# Substitutions in a minibinder against DinB

The target is the bacterial damage-inducible protein DinB.

Target sequence: MSALTETWQIHNRINIYLLDAIEEAHLTDTLSSKGRNVGEQFAHINNVRLMWLKAADASLLEGLPKIEKGNISKENLTDAMNRSAAAIEQLFDRSVDGKIKGFKPHATAFLGYLISHESHHRGQIMLALKQSGHPVSQKVQYGIWEWGVR

Starting binder: RNYLADIENEDLPDDEKAQRAISMYMAASVAADGDDDGALSEEEEDELEEEVEAFLDRYVARQAR

Predicted structure:
């Protein structure tokens, strides 16, 4: 297993760790600015992964759920994100000369790009929860940084 | 302004156009989730998502030729 693949797997487990800590009822929490709620931000993370997969290797989309607003639940989000993560993992495993079709400059940069985007939304998710009176516990706030454990 | 039409018509490799289209949507979604008064409405974001998906369908079709 490559370091790229392992890093991607750890990152996805961190997103799932956060999702597991969020109560179903709090998926509808929003920022004070409104915008996407918590559940919709997780769905967006998944559905952007599907866009990159389509550009890189559309055959990897077979069987991957796109999460629509009517289907947002912890179960559906967890299943979709683990499946889209497994498909992205295959892109890293199959990359030729460290390249990902549809993304420049290279696979290492693509990994950083995906983590950066999804970590931004994770910050917005935690802020929406906090602003709604439902902050994740201190254990979880620190736990998302414990990449050696997850 | 229709940024996807601008991207599609540029003299760039198709792979670079695909990356710019997805990246533009990611940037728009980040702005909308923040406290940004210039952000797209939820309806505008949904329309943009559909347009990017159609853009990517055309891209995939061109790659098959």

Every structure and binding outcome described here was predicted by computation, not measured.

## D15Y, M26N, E45Y and Q63W

This mutant was predicted to make a far worse binder than the starting design, the first template. Binder M26 had rested against the target's V48, W52, Y113 and H117; asparagine lost W52 and hydrogen-bonded to Y113. The new tyrosines gave up salt bridges to target K101 and R36, and W63 replaced a hydrogen bond to K101 with packing. These losses may have added up, but none could be singled out.

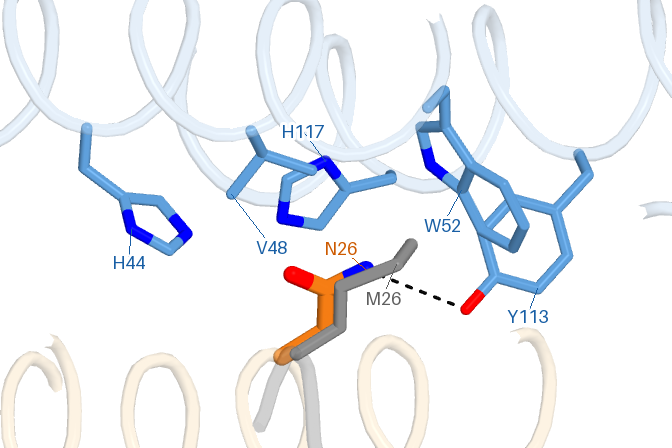
M26N near target V48, W52, Y113 and H117, with the old side chain gray, the new one orange and the target's residues blue. In every panel, a dashed line is a polar contact in that particular model; the text follows the consensus of the predictions, so the two can differ.

## V60Y

With V60Y, the predicted association deteriorated. The valine, on the binder's third helix, had leaned on target K54, whereas tyrosine lay against A58. The ring may have been too large to sit where valine did.

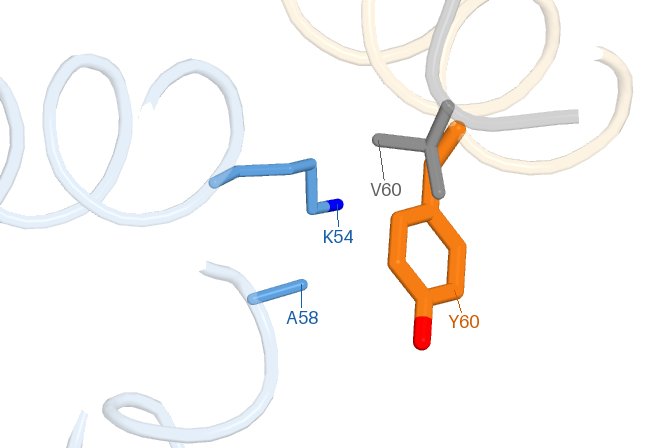
V60Y with target K54 and A58.

## D33W, V52M, L56F and Y59L

These substitutions were computed to be highly unfavorable for binding. Binder W33 reached target L31, Q124 and L127, and M52 kept valine's contact with target M51. However, F56 lost M51, and L59 lacked the tyrosine's hydrogen bonds to the target's A55 backbone and K101. The new tryptophan contacts apparently could not offset a loosened third helix.

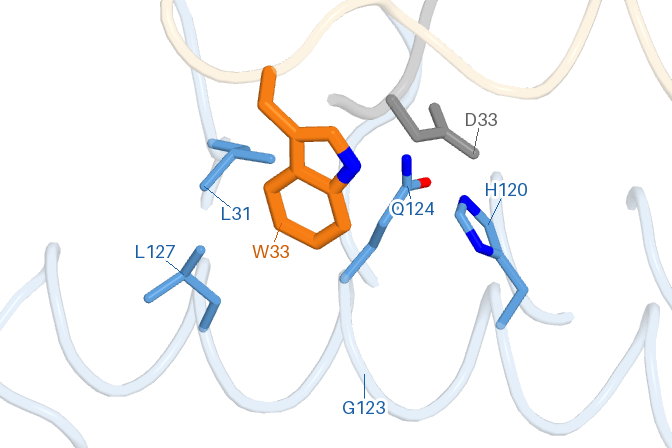
D33W with target L31, Q124 and L127, the old binder laid onto the new pose.

## D57W

D57W made for an essentially unchanged binder in the prediction. The aspartate's salt bridge to target K54 disappeared, and tryptophan only grazed that lysine. Binder E53 paired with K54 instead, which may have compensated.

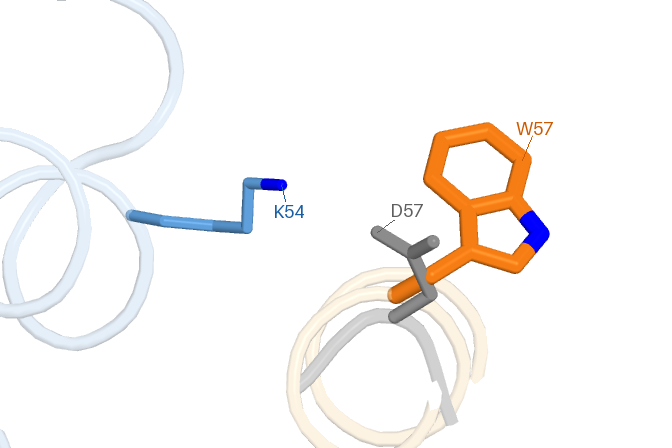
D57W beside target K54.

## D33T, E45D, E53R and Q63P

In this mutant, the modelled association deteriorated sharply. Binder E53 had formed a salt bridge with target K66, so arginine put like charges together. P63 lost the hydrogen bond to target K101, and proline also tends to disrupt helices. Either could have hurt. D45 preserved the bridge to target R36, while T33 made no lasting contact.

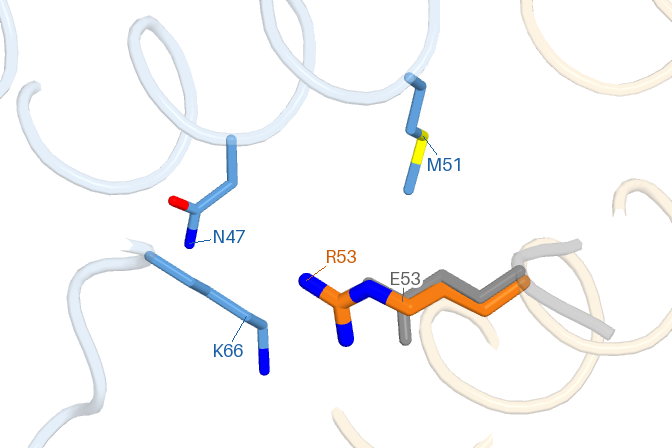
E53R with target N47, M51 and K66.

## E16M

E16M was predicted to be neutral for binding. Methionine still lay along target K104 but could not form glutamate's salt bridge, suggesting that this charge pair contributed little.

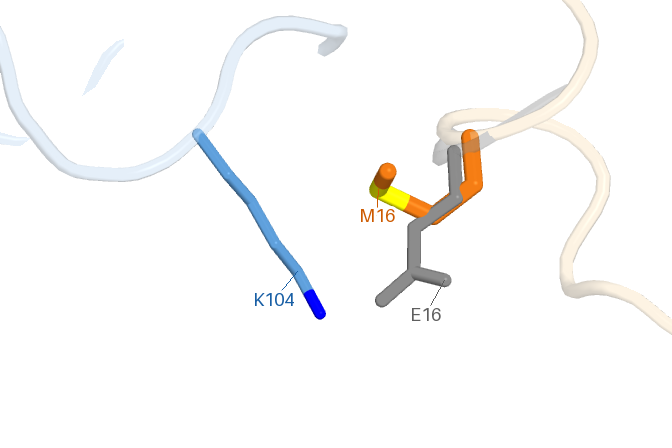
E16M beside target K104.

## L56Y

L56Y made for a far worse predicted binder. Leucine had nestled against target M51 and K54, and the mutant could not be placed reliably on the target. A rigid ring with a polar tip probably fitted this spot poorly.

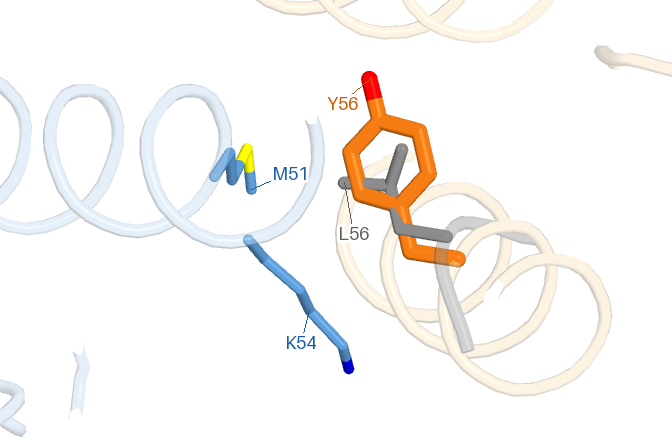
L56Y with target M51 and K54.

## Y25D

With Y25D, the computed association weakened. The tyrosine, on the binder's second helix, had covered target H44, V48 and M51, which aspartate hardly reached. A short, charged side chain likely left this largely nonpolar patch uncovered.

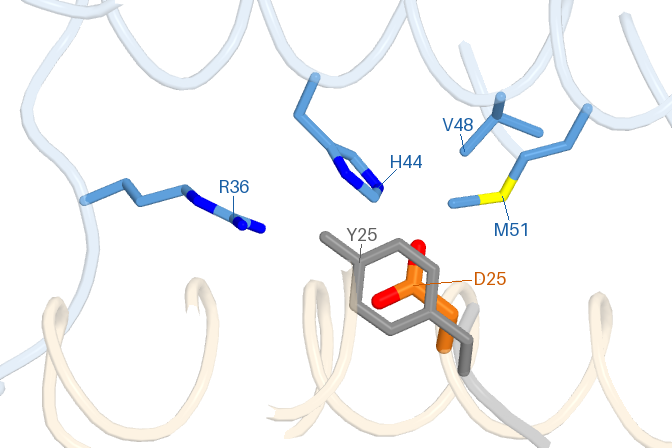
Y25D with target R36, H44, V48 and M51.

## V30I

V30I was predicted to be favorable for binding, and this mutant became the template. Valine had contacted target H120, while isoleucine also reached H117 and H121. One extra carbon seemingly filled the space against these histidines better while keeping the side chain branched and nonpolar.

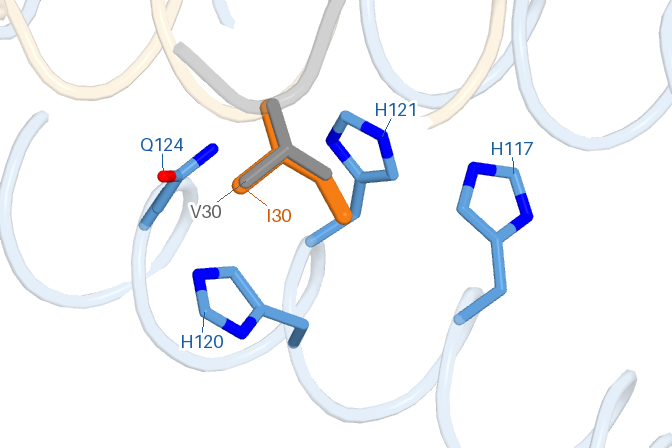
V30I with target H117, H120, H121 and Q124.

## S29E, E42R and L56F

Together, these made for a far worse binder in the model. Binder E29 gained a salt bridge to target R36 but lost serine's hydrogen bond to H44. R42 paired with target E40, though it now faced the like charge of K69, glutamate's former partner. F56 again lost target M51, making it a plausible culprit, although it was never tested alone.

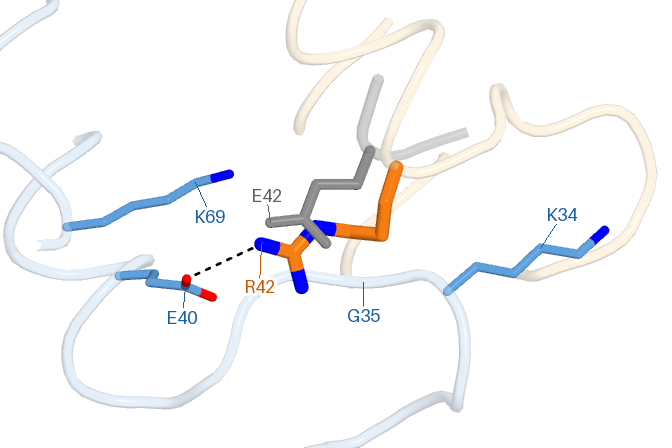
E42R with target K34, G35, E40 and K69.

## Q19R, I22W, Y59W and V60F

With these substitutions, the predicted association deteriorated badly, and no dependable binding arrangement emerged. Binder Q19 had fitted against target W52 and F103, I22 against M51 and W52, Y59 against A55, and V60 against K54 and A58. Enlarging them all at once may have crowded the helices off the surface.

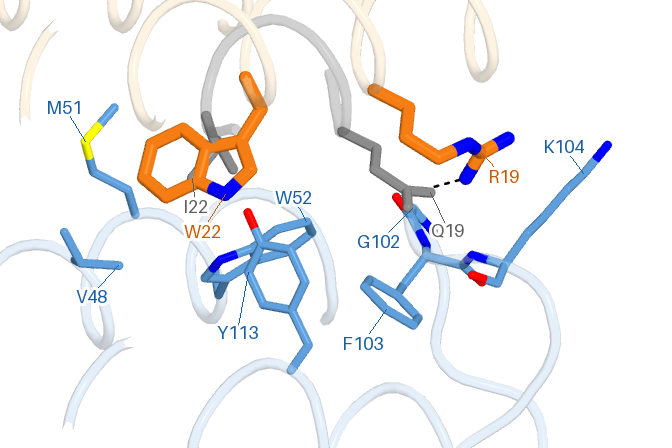
Q19R and I22W with target M51, W52, F103 and K104.

## I22K, E45G, D46L and L56K

This combination was computed to be very unfavorable, leaving the binder's position uncertain. Lysines replaced two nonpolar binder residues that had flanked target M51, where burying charge would probably be costly. G45 and L46 also removed the acids that had paired with target R36 and K69.

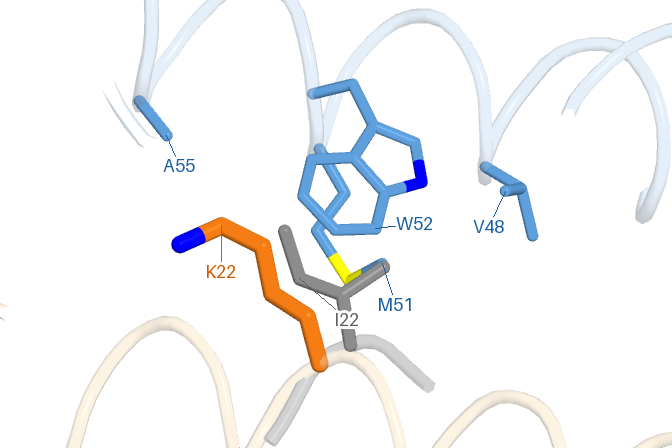
I22K with target V48, M51, W52 and A55.

## M26V, G34L and E42R

This mutant was predicted to make a better binder and became the template. Binder V26 kept contact with target V48 and H117, though it covered less than methionine had, and L34 only brushed target Q124. R42 again exchanged a salt bridge with target K69 for one with E40, relieving the repulsion between two glutamates but approaching a like charge. That swap may have helped, but the contacts did not clearly explain the gain.

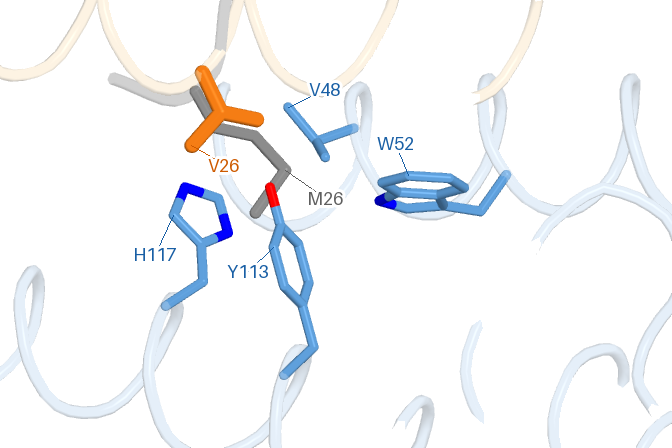
M26V with target V48, W52, Y113 and H117.

## L34A, R42M, E45G and L56N

Here the modelled association fell off steeply, with no trustworthy placement of the binder. M42 and G45 could not keep the salt bridges to target E40 and R36, and A34 shortened a marginal contact. N56 put a small polar group where leucine had met target M51, another possible cause of the decline.

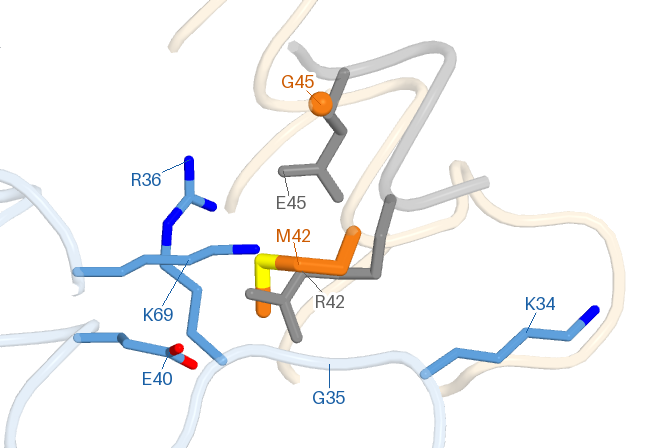
R42M and E45G with target R36, E40 and K69.

## R1P, D15E, S23Q and M24K

These substitutions were predicted to favor binding and were carried into the template. Binder E15 reached target K101 and G102 and hydrogen-bonded to the G102 backbone, which aspartate had only skimmed. Q23 likewise settled against target W52 and Y113, largely beyond serine's reach. Positions 1 and 24 stayed clear of the target, so the added length at 15 and 23 seemed the likelier explanation, though neither was tested separately.

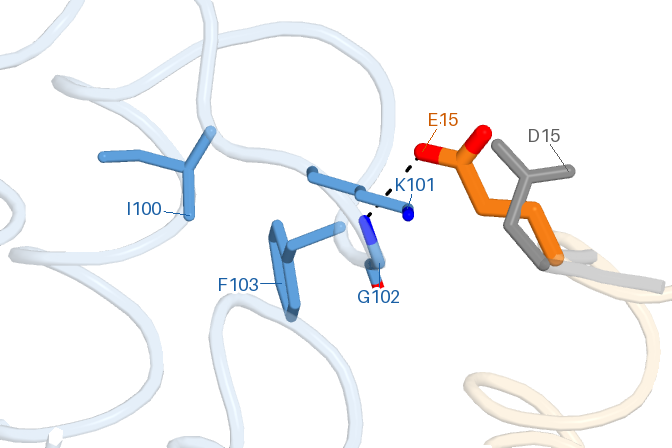
D15E with target I100, K101, G102 and F103.

## D35G

D35G left the binder about the same in the prediction, so the template kept its aspartate. Glycine gave up this loop residue's hydrogen bonds to target S33 and K34. Binder D33 gained a salt bridge to target R36, perhaps balancing the loss.

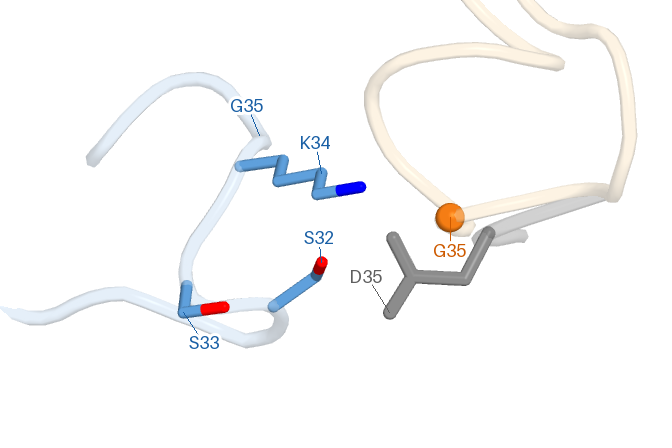
D35G with target S32, S33, K34 and G35.

## Q19E, D35N, R42F and E49L

With this set, the computed association deteriorated. Binder E19 retained glutamine's contacts, including the hydrogen bond to the target's K104 backbone, while N35 let go of the target loop. F42 and L49 lost salt bridges to target E40 and K66. Since position 35 had tolerated glycine, those lost charge pairs were plausible causes.

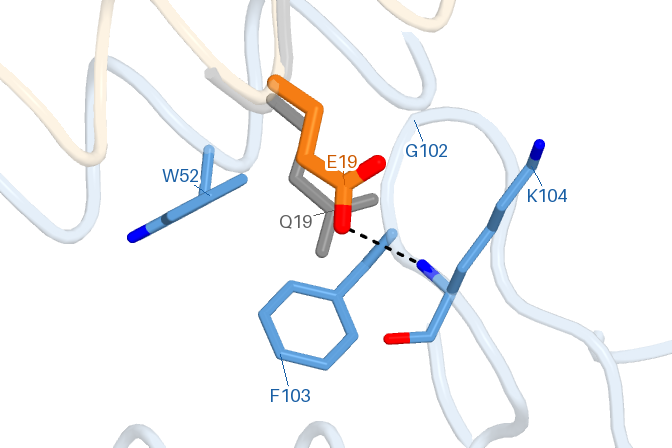
Q19E with target W52, G102, F103 and K104.

## The final design

The best design combined V30I with M26V, G34L and E42R, and then R1P, D15E, S23Q and M24K. It was predicted to bind far better than the start, with a confidently modelled interface.

Final binder: PNYLADIENEDLPDEEKAQRAIQKYVAASIAADLDDDGALSREEEDELEEEVEAFLDRYVARQAR

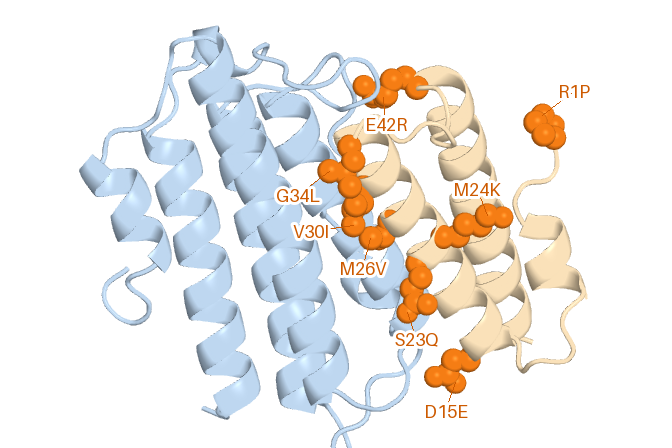
The final complex, with the target pale blue, the binder pale orange and the side chains that differ from the start as orange spheres.

## What DinB wants from a binder

The predictions favored closely fitted nonpolar side chains over the target's V48, M51 and W52, supplied by binder I22, Y25, V26, V52 and L56. Position 25 preferred its aromatic ring to aspartate, and every mutant that replaced L56 fared far worse. Isoleucine at binder position 30, by the target's histidines, was the only substitution shown to help on its own.

Around that core, the best model used Q19 and Q23 against target W52, and E15 at the target's K101 and G102. Binder acids at 45, 49 and 53 faced target R36 and K66, while R42 paired with target E40. The evidence for these came from combined substitutions, whereas the acids at binder positions 16, 35 and 57 each appeared replaceable.

The predictions argued against aromatic rings at binder positions 56 and 60 and against charges over the nonpolar patch. More tentatively, they also disfavored a positive side chain facing target K66.